The target is a phosphopantetheine-binding protein from Betaproteobacteria.

Target sequence: MNAIDLIREFLKDHLGLDPEVVTPELVLADIGVDSLMLLELIFEFEDRCGITLSSGLKSPQTVGEMVALMDQLWREKD

Starting minibinder sequence: SPLARSARGIAEVRRTLAELQRAGAELRKRSSSLPARLVLASLVDIGREVERREHTPEFVAMFESKLESVRRGIERTEASL

Co-folded model of the target and the binder:
Amino acid sequence: MNAIDLIREFLKDHLGLDPEVVTPELVLADIGVDSLMLLELIFEFEDRCGITLSSGLKSPQTVGEMVALMDQLWREKD
Amino acid sequence: SPLARSARGIAEVRRTLAELQRAGAELRKRSSSLPARLVLASLVDIGREVERREHTPEFVAMFESKLESVRRGIERTEASL
Repeated sequence: MNAIDLIREFLKDHLGLDPEVVTPELVLADIGVDSLMLLELIFEFEDRCGITLSSGLKSPQTVGEMVALMDQLWREKD
Repeated sequence: SPLARSARGIAEVRRTLAELQRAGAELRKRSSSLPARLVLASLVDIGREVERREHTPEFVAMFESKLESVRRGIERTEASL
């Protein structure tokens, strides 16, 4: 499973959002992802990937930024 | 009465919020991680909602649930230090 699929699954489960409308341009705050929900999503990524996010990462504002963050972390794991 | 139960519930929410705000501030002194920053942002957001929203039993339960999630986030981030 890749980052966009995991994010789509999370958004469907927590917000009921159709995976087909989840595009990189979506602003997380506009679709109802607040700081707490983002925290929960990040912990889910950490659990699935076996990693801990390092200091200095900026908070993603869009779905695409979240994907990029997760892809970077997956590349660094290996 | 429903009003008395709601007043007790919101008082407990405010007490927990204050506790977690202190714990989050201490965590942030020890960590610049994204989770540590999101804990503080979450607590700011919850505090604003507590002051803006009607304190129905449904909203009190929502606040309680959110604060429990933040508590778990603090504990998890502390465990990572």

All structures and binding effects described here are predicted by computation, not measured in a laboratory.

## Trial 1

The binder first receives Ser32Thr/Lys66Met/Val70Leu. Its loop residue Ser32 grazes the target, while Lys66 and Val70 on helix 3 rest against target Leu36, with Lys66 also forming a salt bridge to target Asp34. With these mutations, predicted affinity decreases, so the starting design remains the running best. Met66 and Leu70 still meet target Leu36, but the salt bridge is gone, suggesting that position 66 prefers a positive charge.

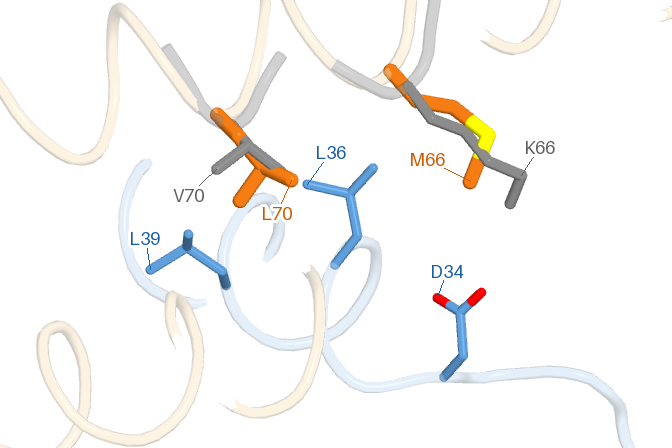
Lys66Met/Val70Leu, with old side chains in gray, new ones in orange, and target Asp34, Leu36 and Leu39 in blue. Dashes in these pictures mark polar contacts in a single prediction; the text counts only contacts that most of the models share.

## Trial 2

Ser33Tyr/Val70Leu/Gly73Met/Thr77Met enlarges Val70 and three residues that skim target Ser55, Leu39 or Phe43. This binder is predicted to grip the target worse. Tyr33 hydrogen-bonds to target Glu46 and both methionines reach target Phe43, but binder Lys66 and Ser69 lose their polar contacts. The added bulk may displace helix 3.

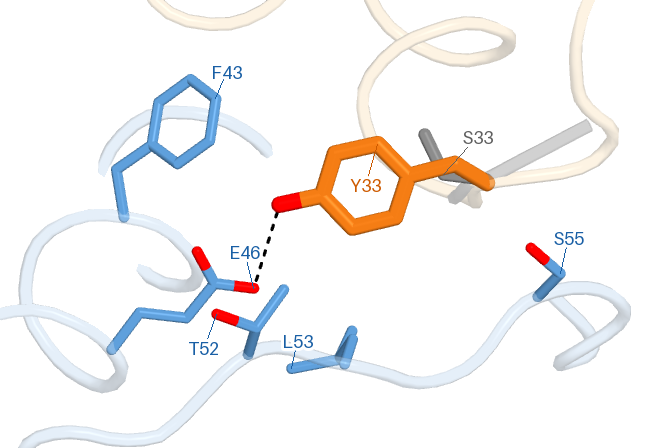
Ser33Tyr beside target Glu46, Thr52 and Leu53.

## Trial 3

In Leu34Ala/Glu64Arg/Lys66Arg/Ser69Thr, Leu34 of helix 2 starts against target Ile42 and Ser59, Ser69 hydrogen-bonds to target Glu40, and Glu64 has no lasting partner. Computed binding shows a large loss relative to the running best. Ala34 scarcely reaches the target, and positions 66 and 69 lose their polar contacts. Shortening the leucine plausibly leaves hydrophobic surface uncovered.

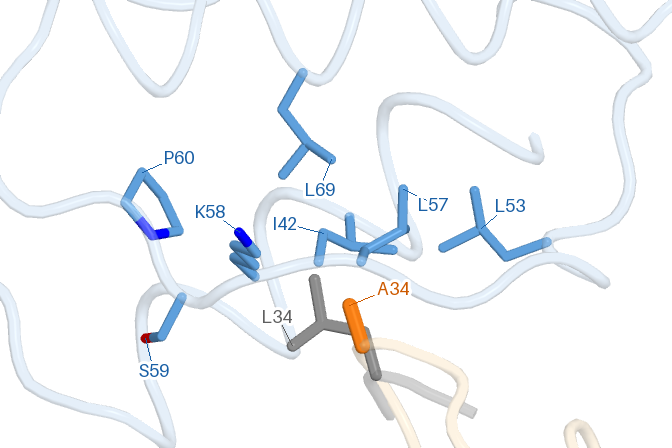
Leu34Ala beside target Ile42, Leu57 and Ser59.

## Trial 4

Leu38Met/Lys66Val/Gly73Glu changes two helix 3 positions along with Leu38, which lies against target Ser35, Leu38 and Leu39. Affinity is expected to fall sharply. No reliable bound structure emerges, so contacts cannot explain the loss.

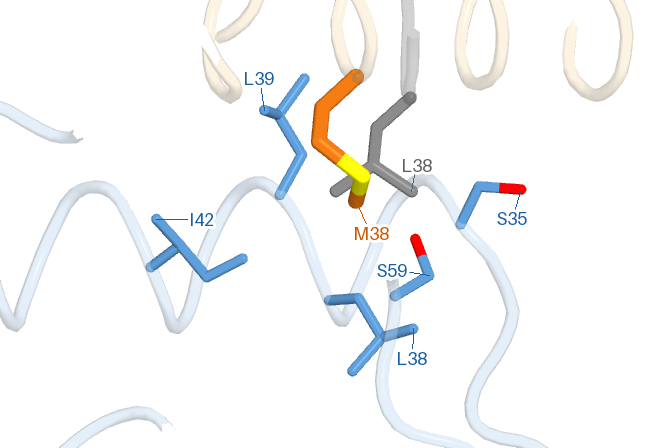
Binder Leu38Met beside target Ser35, Leu38 and Leu39.

## Trial 5

Next comes Ser42Val/Arg76Glu/Ser80Ala. Ser42 hydrogen-bonds to the backbone of target Leu36, Arg76 forms salt bridges with target Glu46 and Asp47, and Ser80 brushes target Thr52. The modelled binder grips far worse. Its placement is uncertain, but repulsion between Glu76 and the target's acidic pair is a reasonable suspect.

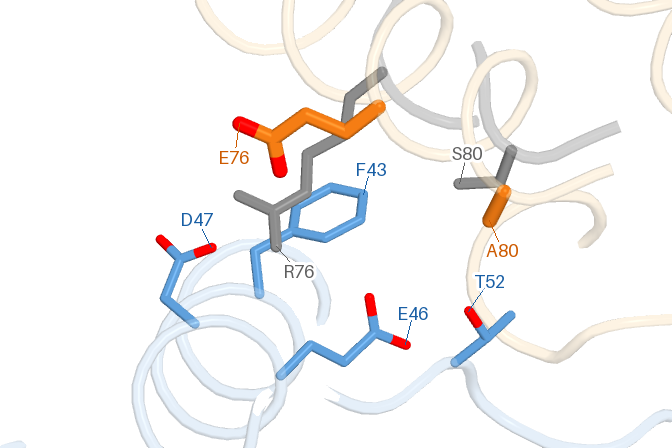
Arg76Glu/Ser80Ala beside target Phe43, Glu46, Asp47 and Thr52.

## Trial 6

Pro35Arg/Ala41Ser/Ser42Val/Arg76Glu repeats two of those mutations and alters Pro35, which rests on target Phe43, and Ala41, which grazes target Ser35. The predicted result is a large loss of binding. Again no dependable complex is obtained. The charge reversal at 76 may be the common cause, although it is never tested alone.

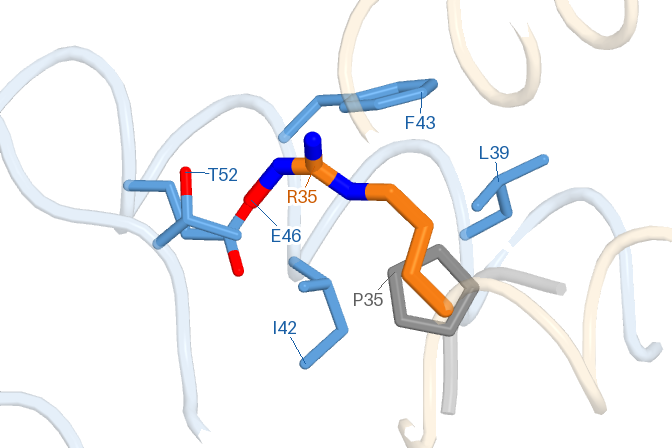
Pro35Arg beside target Leu39, Phe43 and Glu46.

## Trial 7

Ser32Gln/Arg37His/Ala41Ser/Gly73Glu replaces three lightly engaged residues and Arg37, which hydrogen-bonds to the backbone of target Leu57. With this set, affinity is predicted to decrease greatly. His37 makes no lasting contact, and Glu73 lies against target Leu39 and Phe43, close to target Glu40. An acid probably suits neither the hydrophobic surface nor the neighboring negative charge.

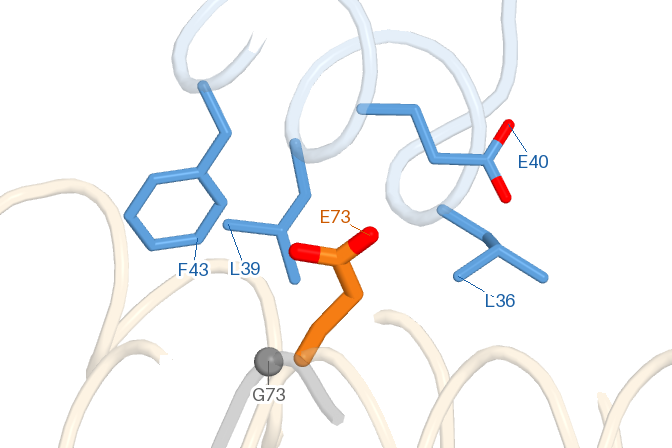
Gly73Glu beside target Leu39, Glu40 and Phe43.

## Trial 8

Gly24Ala/Ser32Gly/Ser80Ala alters Gly24, off the interface on helix 1, and serines that brush target Ser55, Gly56 or Thr52. This binder is expected to grip about the same, and the mutations are not kept. Contacts hardly change, as seems natural for small substitutions at the periphery.

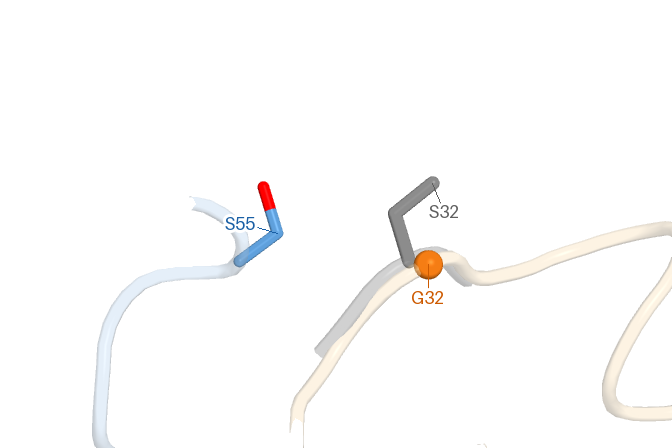
Ser32Gly beside target Ser55.

## Trial 9

Ser33Val/Ser42Gln/Ser69Val/Ser80Ile replaces two peripheral serines and the two that hydrogen-bond to target Leu36 and Glu40. Computed binding falls far below that of the running best. Val33 and Ile80 reach target Leu53 and Gln42 adds a hydrogen bond to target Ser35, but positions 66 and 69 lose their polar contacts and binder Val70 leaves target Leu36. Larger side chains may spoil the fit around that leucine.

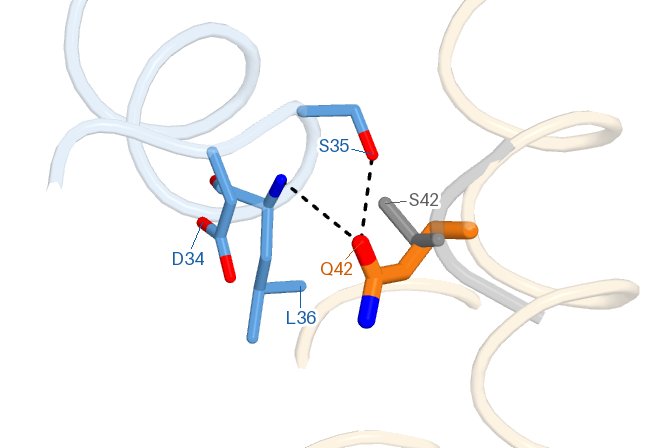
Ser42Gln beside target Asp34, Ser35 and Leu36.

## Trial 10

Arg37Tyr/Lys66Leu/Ser80Leu exchanges the partners of target Leu57 and Asp34, plus the serine near target Thr52. Affinity is predicted to decrease. Tyr37 loses the backbone hydrogen bond, Leu66 cannot form a salt bridge, and Leu80 only skims the surface. Removing positive charges probably works against binding to this acidic target.

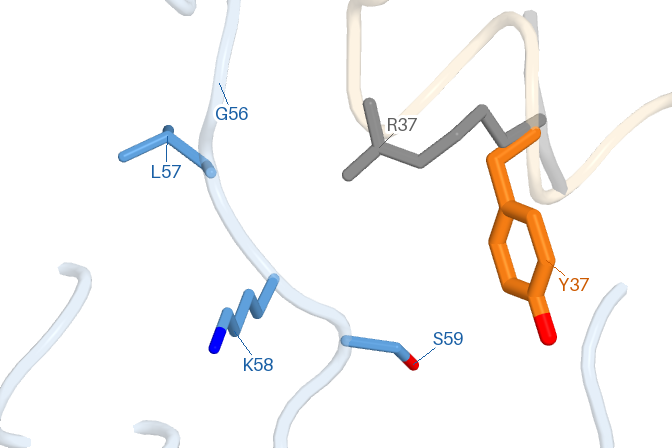
Arg37Tyr beside target Leu57 and Ser59.

## Trial 11

In Ser42Val/Lys66Arg/Gly73Ala/Thr77Ile, the first two positions contact target Leu36 and the others graze target Phe43. The modelled grip is about the same, and the starting design stays in place. Ala73 and Ile77 settle against target Phe43 and Arg66 keeps the salt bridge, while positions 42 and 69 lose hydrogen bonds. Gains and losses may cancel. Since Val42 is tolerated here, Arg76Glu looks the likelier culprit in trials 5 and 6.

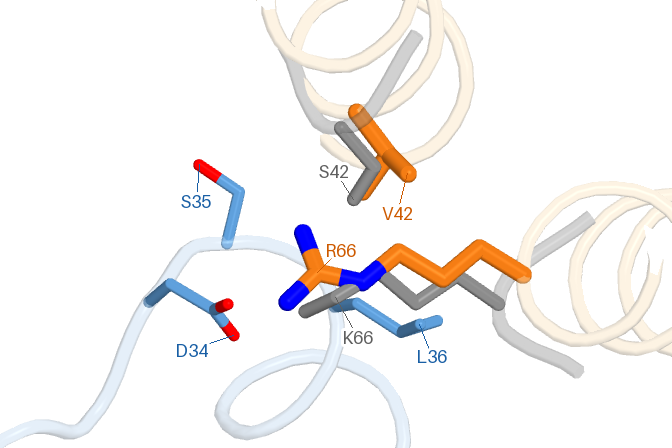
Ser42Val/Lys66Arg beside target Asp34, Ser35 and Leu36.

## Trial 12

Asp45Glu/Lys66Arg/Thr77Ile repeats two of those mutations and lengthens Asp45, a helix 2 residue that just reaches target Asp34 and Ser35. Predicted binding shows a gain, and this variant becomes the running best. Glu45 hydrogen-bonds to the side chain and backbone of target Ser35, Arg66 keeps the salt bridge, and Ile77 covers target Phe43. The longer reach and added packing apparently outweigh both the like charge of target Asp34 near Glu45 and the loss of binder Ser69's hydrogen bond.

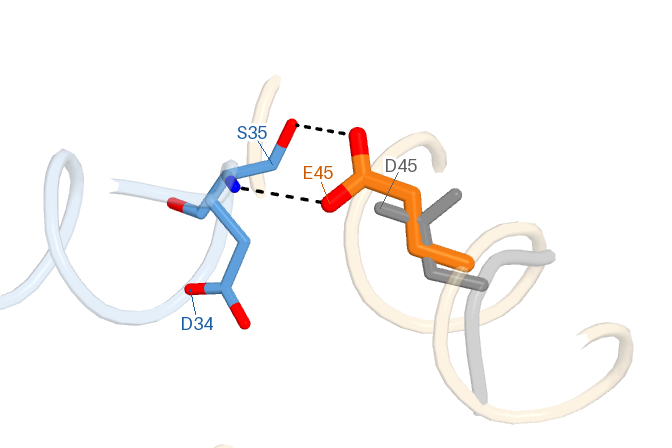
Asp45Glu beside target Asp34 and Ser35.

## Trial 13

Leu34Ile/Ser42His/Glu45His/Arg66Ile is made on the new running best, where Leu34 nestles among target Ile42, Leu53, Leu57 and Ser59, and the other three engage target Asp34 through Leu36. Affinity is expected to drop steeply. No trustworthy complex is found, so no single mutation can be blamed.

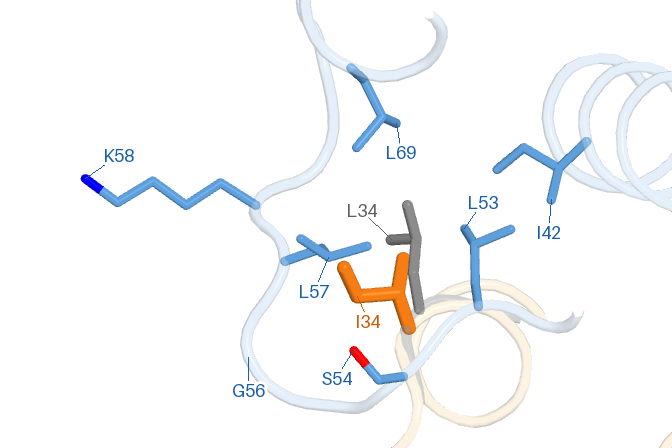
Leu34Ile, laid onto the earlier design's pose, beside target Ile42, Leu53 and Leu57.

## Trial 14

Ser33Asn/Leu38Asp/Glu45Ser/Gly73Ile changes two marginal contacts along with binder Leu38 and Glu45, which both touch target Ser35. This binder is predicted to grip far worse. Its position is unresolved, but placing Asp38 against the target's Leu38 and Leu39 would likely be costly, because a buried charge must shed its water.

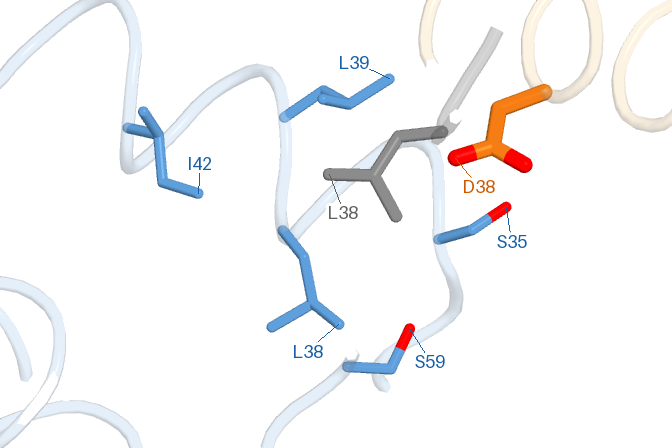
Binder Leu38Asp beside target Ser35, Leu38 and Leu39.

## Trial 15

Arg37Tyr/Leu38Ile/Ser69Thr alters residues touching target Leu57, Leu39 and Leu36, respectively. The computed result is a loss of binding relative to the running best. Ile38 keeps the leucine's partners and Thr69 adds contact with target Glu40, but Tyr37 disengages and binder Val70 leaves target Leu36. Either lost contact could contribute.

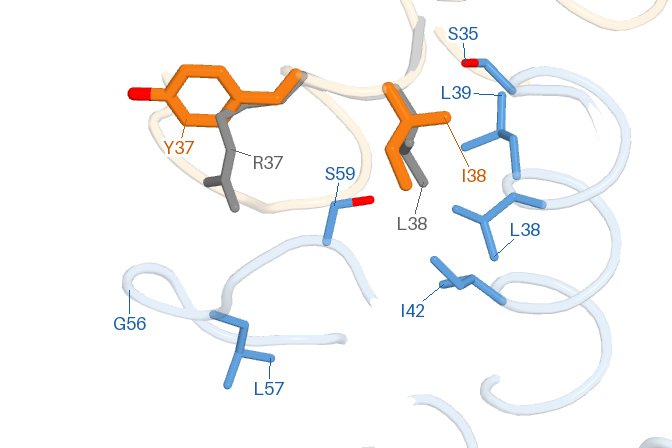
Arg37Tyr/Leu38Ile beside target Ser35, Leu38, Leu39 and Leu57.

## Trial 16

Leu34Asp/Arg66Asn/Ile77Phe replaces the leucine beside target Ile42, the arginine paired with target Asp34 and the isoleucine on target Phe43. Predicted affinity decreases greatly. There is no credible bound structure to inspect, although a charge at 34 probably suits its hydrophobic surroundings poorly.

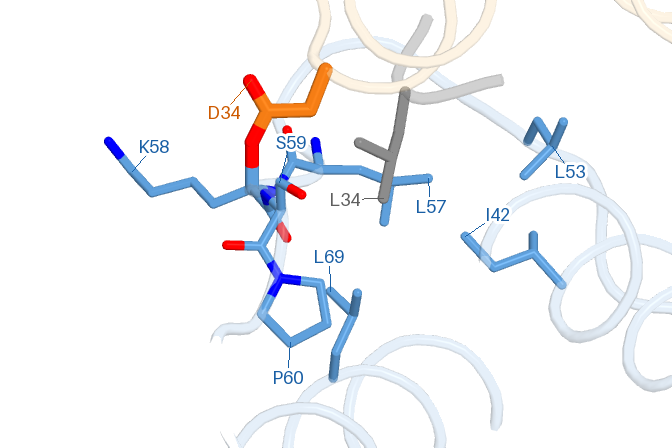
Leu34Asp beside target Ile42, Leu53 and Leu57.

## Trial 17

Arg37Tyr/Glu45His/Gly73Ile changes the hydrogen-bonding partners of target Leu57 and Ser35, and the glycine near target Phe43. The modelled binder grips much worse. Tyr37 and His45 lose those bonds. Ile73 meets target Leu39 and Phe43, but binder Arg76 releases the latter's backbone, hinting that isoleucine is too bulky here.

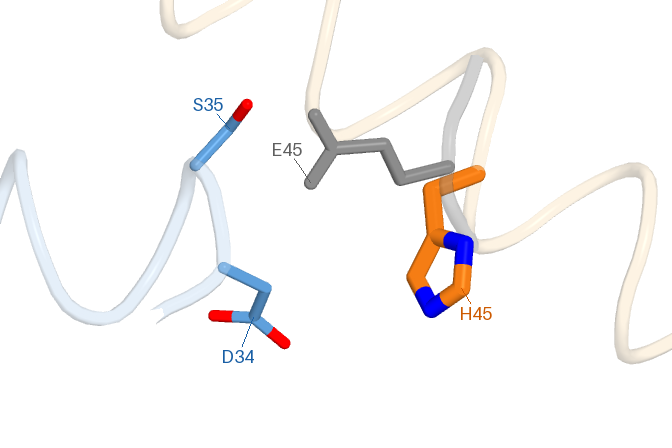
Glu45His beside target Asp34 and Ser35.

## Trial 18

In Glu12Gly/Pro35His/Gly73Ala/Ser80Ala, Pro35 starts against target Leu39, Phe43 and Leu53, Gly73 grazes target Phe43, and the others make no lasting contact. Computed binding shows a gain, and all four mutations join the running best. His35 keeps the proline's partners and hydrogen-bonds to target Glu46, Ala73 rests on target Phe43, and Ala80 and Ile77 meet target Leu53. Together these probably compensate for the loss of binder Arg37's hydrogen bond and of the salt bridges to target Asp34 and Glu46.

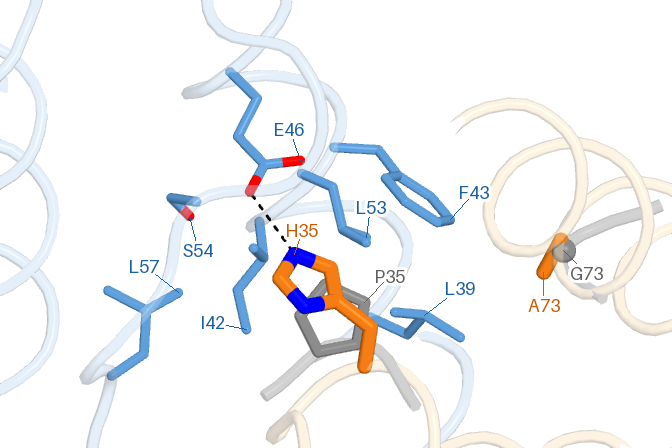
Pro35His/Gly73Ala beside target Leu39, Phe43, Glu46 and Leu53.

## Trial 19

Leu40Gln/Glu45Asp/Arg66Lys/Ile77Thr changes the noncontacting Leu40 and reverses trial 12, whose residues now touch target Ser35, Leu36, Phe43 and Leu53. Affinity is expected to decrease, so the running best stands. Asp45 loses the hydrogen bonds to target Ser35, and Thr77 only brushes target Phe43. The polar contacts lost in trial 18 return, suggesting that they matter less than Glu45 and Ile77 together.

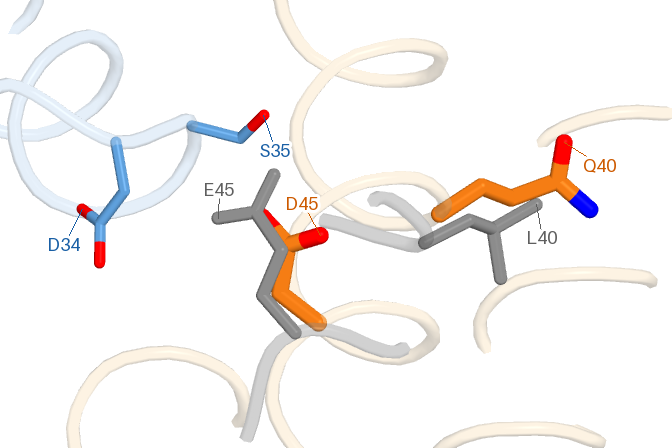
Leu40Gln/Glu45Asp with target Asp34 and Ser35.

## The resulting design

The best design overall comes from trial 18 and is predicted to bind far better than the start, with a confidently modelled interface. It carries Glu12Gly/Pro35His/Asp45Glu/Lys66Arg/Gly73Ala/Thr77Ile/Ser80Ala.

Final sequence: SPLARSARGIAGVRRTLAELQRAGAELRKRSSSLHARLVLASLVEIGREVERREHTPEFVAMFESRLESVRRAIERIEAAL

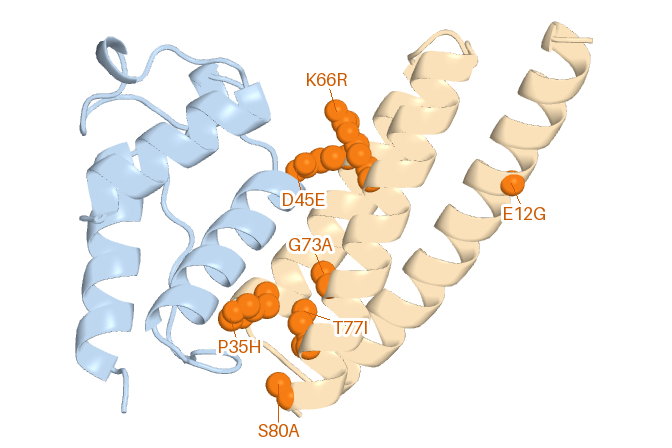
The final complex, with the target pale blue, the binder pale orange, and side chains that differ from the start as orange spheres.

The predictions favor a closely fitted hydrophobic interface with polar contacts at its edges, although every preference is inferred from mutations made in groups. On binder helix 2, they favor leucines at 34 and 38 to cover target Leu38, Leu39, Ile42 and Leu57, histidine at 35 to meet target Phe43 and Glu46, and glutamate at 45 to reach target Ser35. Target Leu36 is best surrounded by compact side chains at binder positions 42, 69 and 70 and a long, positive one at 66. Farther along helix 3, alanines at 73 and 80 and isoleucine at 77 suit target Phe43 and Leu53, while Arg76 pairs with target Asp47.

The predictions disfavor acids at binder positions 34, 38, 73 and 76, a shortened side chain at 34, bulk at 73, an uncharged residue at 66, and an aromatic ring in place of Arg37. They also discourage enlarging side chains to gain contacts where this disturbs the fit around target Leu36.